The target is MoxR3 from Actinomycetes.

Target sequence: MHEDVLHYVVSLANATRHHPQVAVGASPRAELDLVQLSRARALLLGRDYVIPEDVKELATAAVAHRITLRPEMWVRKIAGADVVSELLRRLPVPRISGT

Starting minibinder sequence: SEEVRERFIKRLEKYKKNPDFSPIIRQRLEELIEALKKGDKRLILKAFIRLLVEAEKERREGHHKVSEEILEIVRELSDFLIKNHRDIL

Predicted starting complex, target first:
């Protein structure tokens, strides 16, 4: 896997750990799951390499259940998936294709 | 190999019998099994994504055990694809 894509996965997990609505952020296990799922997606799309789109498309499924929100968010019915979606919109996306 | 694919399919058939899985989850597993038998990458991807959708739905409904069981199946599929992609794809 390209180093920049791996850094993107790590950056997403790290952002969950520092998000103000999150009590317990994503673990290294969530990072490994996201990498594995992203590799599978790439292979099914005819690639032997992962691009940021693979990570973005799988991030909610791989990460959202691995974070615990602060109790006040539970009352507001905010889900882990909402936090992950927000982070995906804000985090810089690495540029892999081209030079 | 064909033997590894057949063993994986048999394992999916066993998972399909899980009494905690709804009919829709069983249908998604059947779709995956058929896609694997055909070796059709687009159908396998469709089934892969649909299982992730069901896992998220179960989690939002508070069915965390069922959601995790679906995710374990998806992780097993991912491992299988990574190790055997030339035989399947």
């Amino acid at each position: 896997m390209h180093e920049d894509v791996l850094h993107y996965v790590v950056s997403l997990a790290n952002a969950t750990r520092h998000h103000p609505q999150v009590a317990v952020g994503a673990s290294p296990r969530a990072e490994l799951d996201l990498v594995q799922l992203s590799r599978a997606r790439a292979l099914l799309l005819g690639r032997d390499y992962v691009i940021p789109e693979d990570v973005k498309e799988l991030a909610t499924a791989a990460v959202a259940h691995r974070i615990t929100l602060r109790p006040e968010m539970w009352v507001r019915k905010i889900a882990g998936a909402d936090v992950v979606s927000e982070l995906l919109r804000r985090l810089p996306v690495p540029r892999i294709s081209g030079t | 190999s064909e033997e590894v694919r057949e063993r994986f399919i048999k394992r999916l058939e066993k998972y399909k019998k899980n009494p905690d899985f709804s009919p829709i989850i069983r249908q998604r597993l059947e779709e995956l099994i058929e896609a694997l038998k055909k070796g059709d990458k687009r159908l396998i991807l469709k089934a892969f994504i649909r299982l992730l959708v069901e896992a998220e739905k179960e989690r939002r409904e508070g069915h965390h055990k069922v959601s995790e069981e679906i995710l374990e199946i998806v992780r097993e599929l991912s491992d299988f694809l990574i190790k055997n992609h030339r035989d399947i794809l």

All structures and effects on binding described here are computed, and none is an experimental result.

What happens when the starting binder takes the edits E30Q, R59N and S78A?

Prediction: This mutant is expected to boost binding and becomes the parent, the best design so far. On binder helix 4, position 78 trades serine's contact with target Q36 for alanine's with L37, a plausible nonpolar match. N59, on helix 3, keeps arginine's contact with target H65, and position 30 stays off the interface. Binder R60 gains a salt bridge to target D82, while binder R75 loses a backbone hydrogen bond with target Q36. No single edit can be credited.

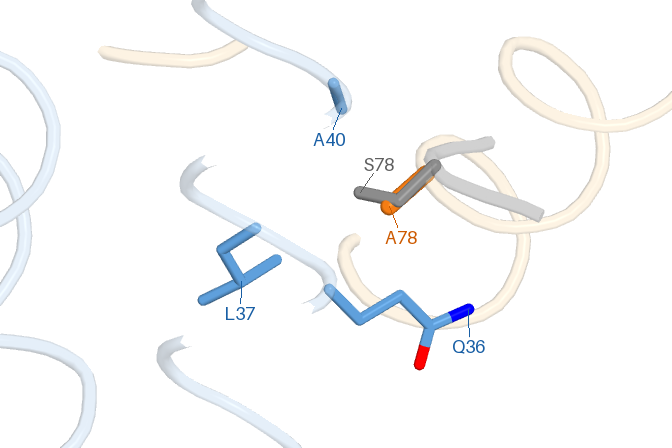
S78A beside target Q36, L37 and A40, with the old side chain gray, the new one orange and target residues blue. Here and below, any dashes link polar atoms that lie close in one sampled model; some don't hold up in repeat predictions, and the text doesn't count them.

How does the parent respond to S67K and L81F?

Prediction: Modelled binding falls sharply, and the mutant cannot be placed reliably on the target. In the parent, these helix 4 residues hydrogen-bond to target H65 (S67) and rest against target L44 (L81). Larger side chains may crowd either site, but there are no trustworthy new contacts to check.

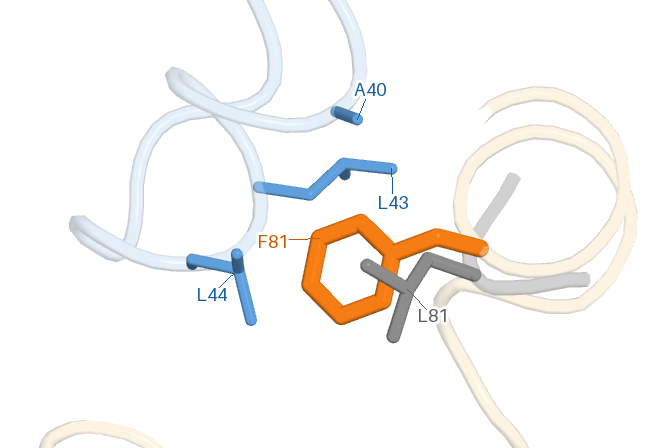
L81F overlaid on the parent's pose, with target A40, L43 and L44.

What do E68Y and L71M do in helix 4?

Prediction: They are predicted to boost binding, making this the new parent. Position 68 gives up a salt bridge with target R66 and lays its tyrosine against H65. M71 keeps leucine's contact with target H65 and also reaches A61, perhaps thanks to its flexibility. Binder E56 now meets target T60, and binder N59 touches target A64 and hydrogen-bonds to the backbone of A81. Broader packing seems to outweigh the lost charge pair.

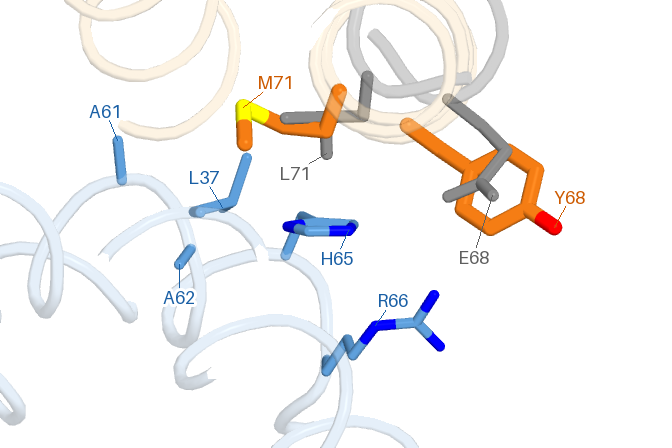
L71M and E68Y with target L37, A61, A62, H65 and R66.

What follows from K41R and L45V in helix 3?

Prediction: The pair is expected to diminish binding greatly. Binder position 41 still touches target L44, and binder position 45 still touches target L44 and L45. Farther along, binder E56 loses target T60, and binder N59 loses its contact with target A64 and its bond to A81. Shorter, beta-branched valine may seat the helix differently, though the local contacts don't explain the drop.

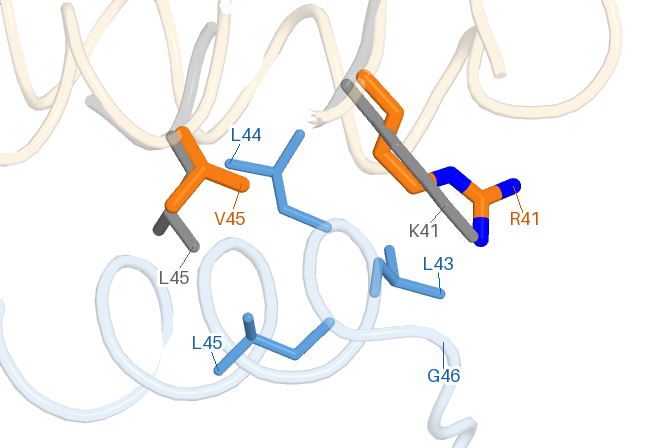
Binder edits L45V and K41R with target L43, L44, L45 and G46.

How do L45S, L52Y and R60D fare together?

Prediction: Computed binding is much weaker. Y52 extends leucine's contact with target A61 to L37, L58 and A62, but more contact need not mean a better fit. Binder S45 puts a polar group against target L44 and L45. D60 only grazes target H65, giving up arginine's packing on A79 and A81 and its salt bridge with D82. Binder N59 and Y68 also lose contacts. The charge reversal and the serine are both plausible causes.

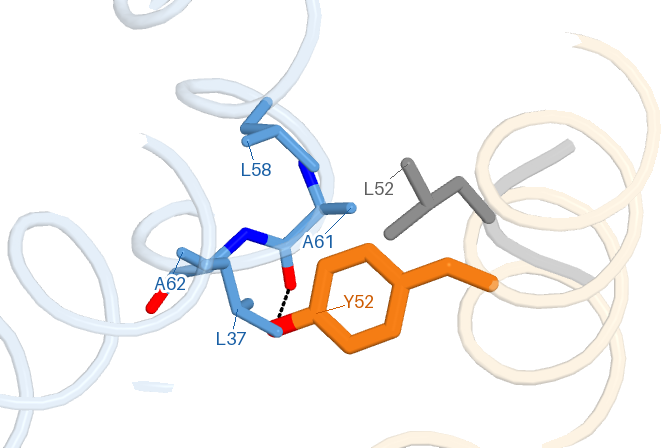
L52Y with target L37, L58, A61 and A62.

What is the effect of E56H with A78V?

Prediction: A large loss of binding is predicted. Position 56 leaves target T60 and A81 for A64 and H65. V78 touches target Q36 and A40 as well as alanine's partner, L37, and its bulk may push the helices apart. Binder N59 slips from target A64 and A81 to H65, and binder R60 loses target A79. Either edit could be responsible.

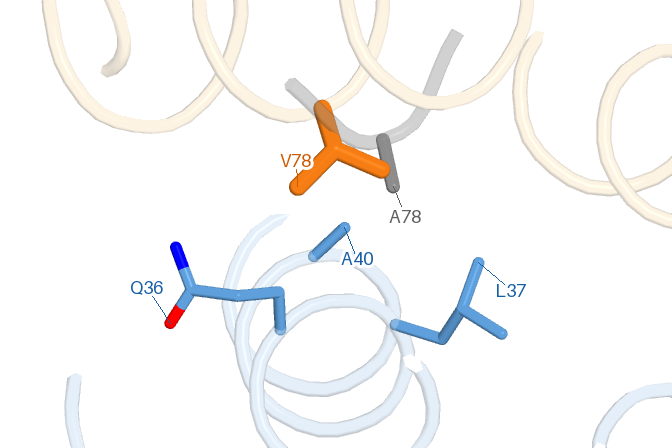
A78V with target Q36, L37 and A40.

Where do E56R and E72D lead?

Prediction: They are predicted to diminish binding. R56 retains the contacts with target T60 and A81, although binder R60 loses A81. On helix 4, E72 formed a salt bridge with target R66 while lying near the like-charged D33, whereas D72 has no stable partner. Aspartate may be too short to reach, and the added arginine may also cost something.

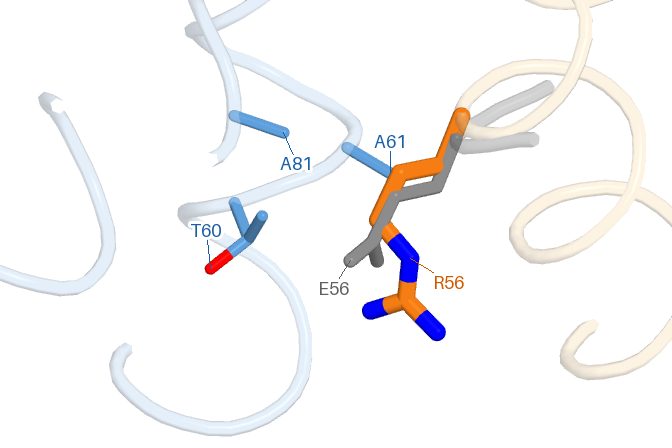
E56R with target T60, A61 and A81.

What comes of L52F, E56F and I82Q?

Prediction: The binder shifts on the target, and modelled binding drops steeply. F52 moves from target A61 to L37, and F56 from target T60 and A81 to R66. On helix 4, I82 lay against target Q36, R39 and L43, but Q82 only brushes L43. Binder N59 and R60 both lose target A81. The rings may be too bulky for this alanine-rich surface.

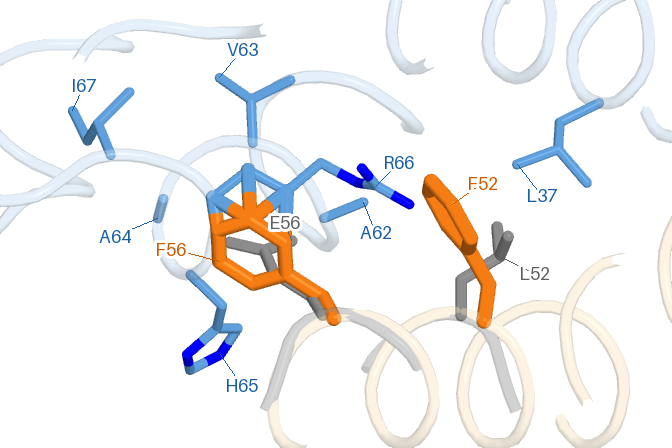
E56F and L52F, with the parent overlaid on the mutant's pose, beside target L37 and A62 through I67.

How does the design take N59I and I82F?

Prediction: These edits are expected to diminish binding severely. N59 hydrogen-bonded to the target backbone at A64 and A81. Isoleucine touches target A64 and H65, but its side chain cannot make such bonds. F82 loses target Q36 and only skims R39 and L43. Either loss could matter.

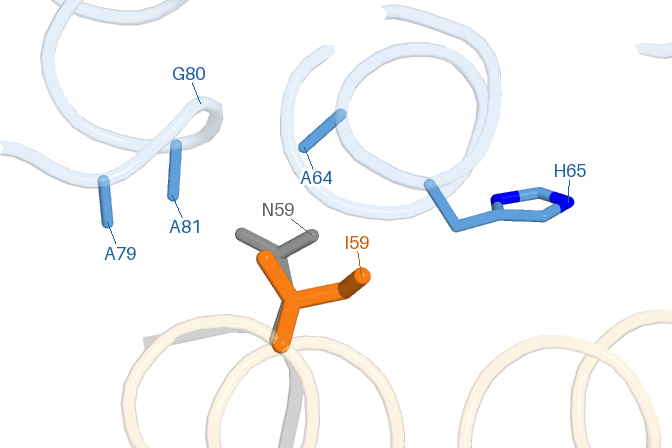
N59I with target A64, H65, A79, G80 and A81.

What if I82F comes with L52V and D79Y?

Prediction: Computed binding is about the same, so the parent stays. V52 touches target L58 in place of A61. Position 79, on helix 4, grazes target Q36 before and after, and F82 only just reaches target L43. Since I82F is tolerated here, N59I becomes the likelier cause of the previous drop.

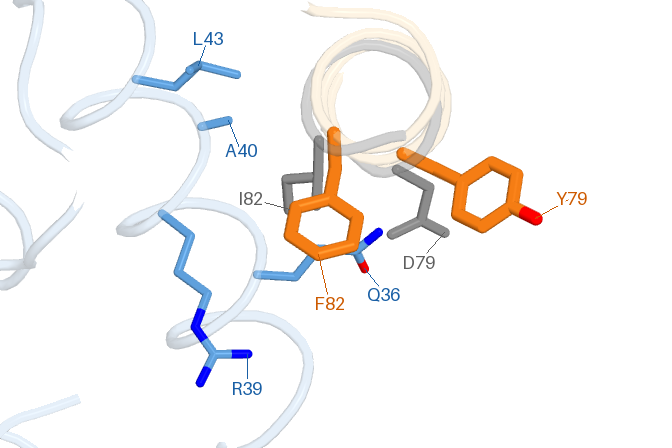
I82F and D79Y with target Q36, R39, A40 and L43.

What results from E56V and R75V?

Prediction: This mutant is predicted to boost binding and takes over as parent. R75 touched target D33 but sat near the positive R29 and R66. Valine removes that likely repulsion, keeps D33 and adds L37. V56 keeps target T60 and trades A81 for A61, a surface suited to a compact nonpolar group. Binder E72 gains a salt bridge to target R29, binder V74 meets target L37, and binder D79 hydrogen-bonds to target Q36. The two edits' contributions cannot be separated.

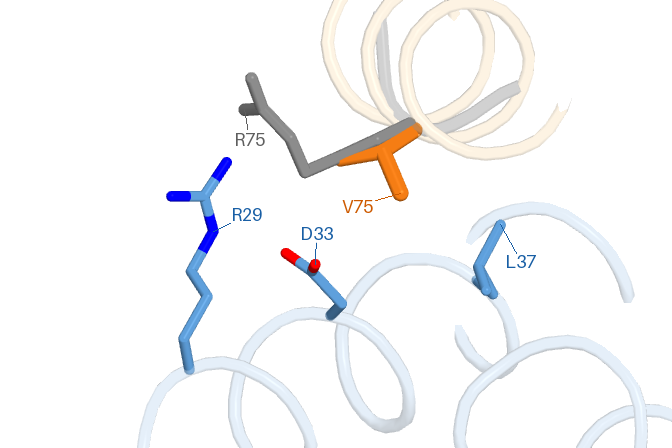
R75V with target R29, D33 and L37.

What do K14R and K41R bring?

Prediction: Expected binding hardly moves, and neither edit is kept. Position 14, on helix 1, has no lasting target contact, and R41 rests on target L44 as lysine did. This points to L45V as the cause of the earlier drop with K41R, although the parent has since changed.

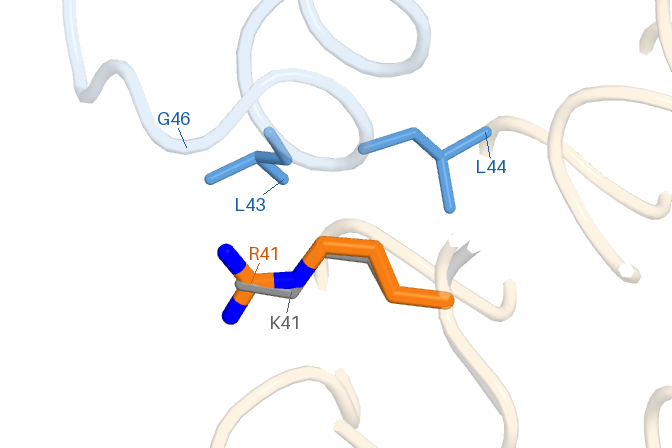
K41R with target L43, L44 and G46.

What about E2P, K41R and L52V?

Prediction: No real change in binding is predicted, and the parent remains. Position 2, on helix 1, stays off the interface, and R41 keeps target L44. V52 again exchanges target A61 for L58. Binder M71 picks up target L37, possibly offsetting binder N59's lost packing and hydrogen bond at target A64.

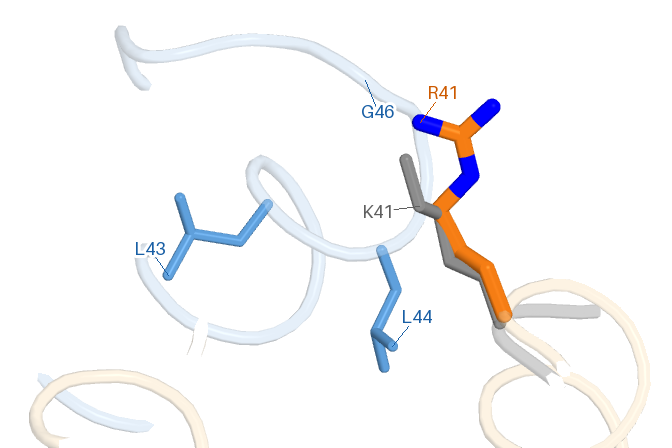
The K41R edit beside target L43, L44 and G46.

How does K41R fare with D79N?

Prediction: The mutant is level with the parent in modelled binding and is set aside. R41 still touches target L44, and N79 preserves aspartate's hydrogen bond to target Q36. That bond apparently needs no negative charge.

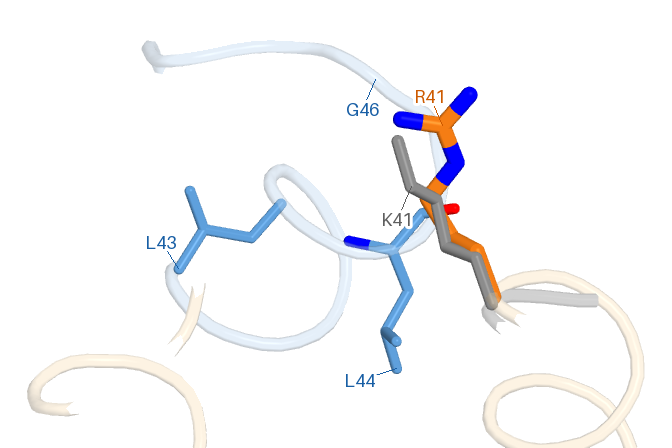
Target L43, L44 and G46 around the K41R edit.

What happens when K41R is paired with Y68R?

Prediction: Binding is expected to stay much as it was, so the parent is retained. R41 keeps target L44, and R68 lies against target H65 as tyrosine did, suggesting that an aromatic ring is optional there. Binder E72 loses its salt bridge to target R29 without evident cost.

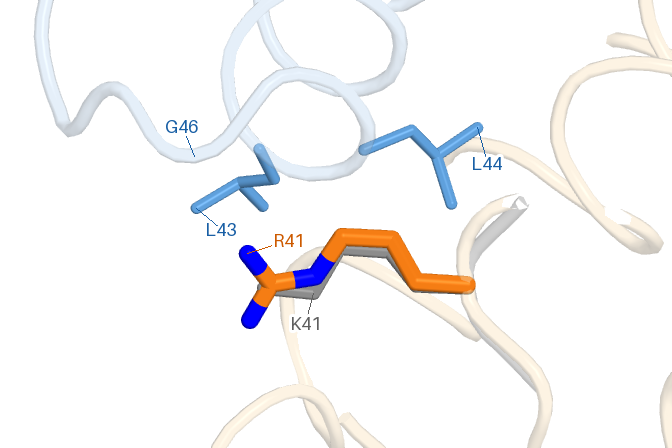
Binder edit K41R near target L43, L44 and G46.

What is the outcome of F48G, M71E and I82F?

Prediction: The mutant is predicted to diminish binding greatly, and its pose moves. F48, on helix 3, nestled among target L37, A40, L44 and L58, while glycine holds none of them. Binder K41, I44 and L45 all lose target L44. E71 keeps target A61 and H65 and adds a hydrogen bond to H65, while F82 retains only target R39. The emptied hydrophobic site is the likeliest cause, though it is not tested alone.

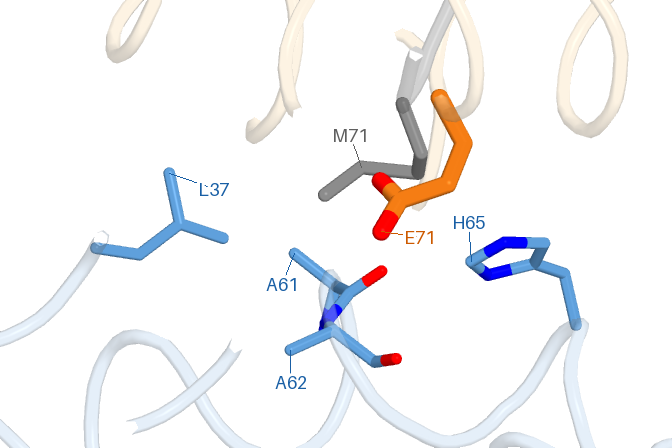
M71E with target L37, A61, A62 and H65.

What do K41E, F48L and L81Y do?

Prediction: Computed binding is far poorer, with no dependable pose. In the parent, all three positions touch target L44, and F48 also meets target L37, A40 and L58. Leucine may underfill that site, tyrosine may crowd position 81, and glutamate reverses a charge. Their separate effects are unknown.

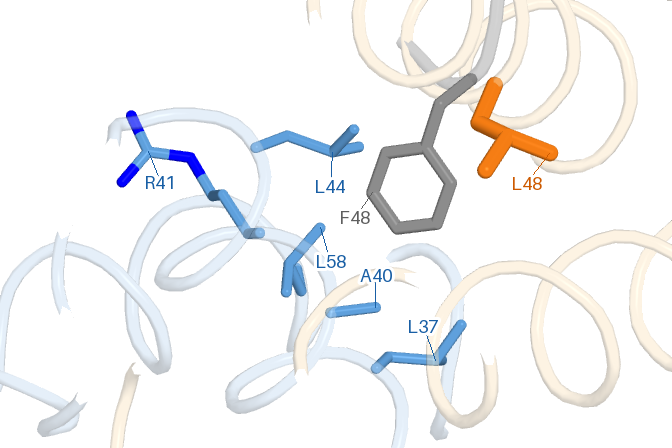
F48L overlaid on the parent's pose, with target L37, A40, R41, L44 and L58.

How do L52V and D79N compare with the parent?

Prediction: Predicted binding is essentially unchanged, and the edits are not kept. V52 swaps target A61 for L58, and N79 maintains the hydrogen bond to target Q36. Once more, binder M71 gains target L37 as binder N59 lets go of target A64, so these arrangements seem roughly equivalent.

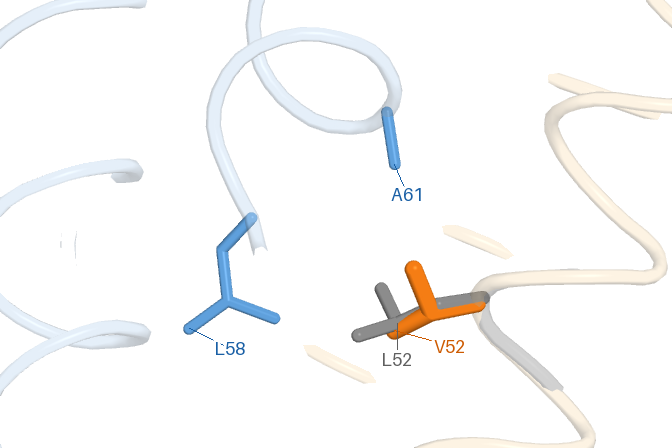
L52V with target L58 and A61.

The best design carries E30Q, E56V, R59N, E68Y, L71M, R75V and S78A. It is predicted to bind far better than the starting binder, with a confidently modelled interface.

Final sequence: SEEVRERFIKRLEKYKKNPDFSPIIRQRLQELIEALKKGDKRLILKAFIRLLVEAVKENREGHHKVSYEIMEIVVELADFLIKNHRDIL

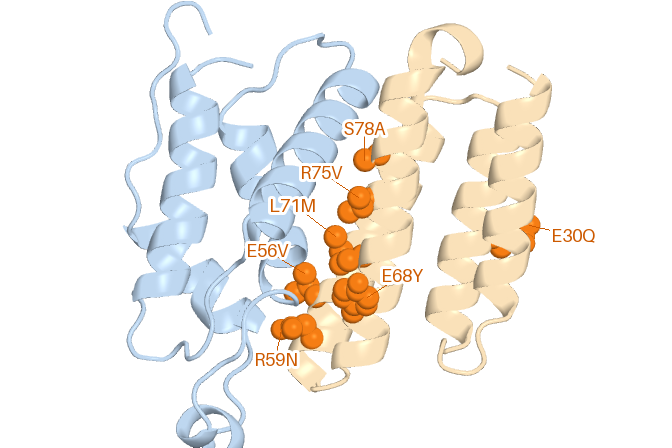
The final complex, with the target pale blue, the binder pale orange and side chains that differ from the start as orange spheres.

The predictions favor a closely fitted nonpolar face on binder helices 3 and 4, though the edits came in groups and each preference is an inference. F48 fills the site formed by target L37, A40, L44 and L58, and binder I44, L45 and L81 surround target L44. Compact side chains suit binder positions 74, 75 and 78 against target L37, and position 56 against target T60 and A61. Position 52 accepts leucine or valine, methionine at 71 spans target A61 and H65, and I82 lies against target Q36, R39 and L43.

Around this face, the predictions favor binder N59 bonding to the target backbone, especially at A81, binder R60 pairing with target D82, and binder E72 reaching target R66. Binder positions 41, 68 and 79 tolerate some variety. They argue against shrinking binder F48 or L45, placing aromatic rings at 52, 56 or 81, enlarging A78, removing the polar groups at 59 or the positive charge at 60, and putting a positive charge at 75 beside the target's arginines.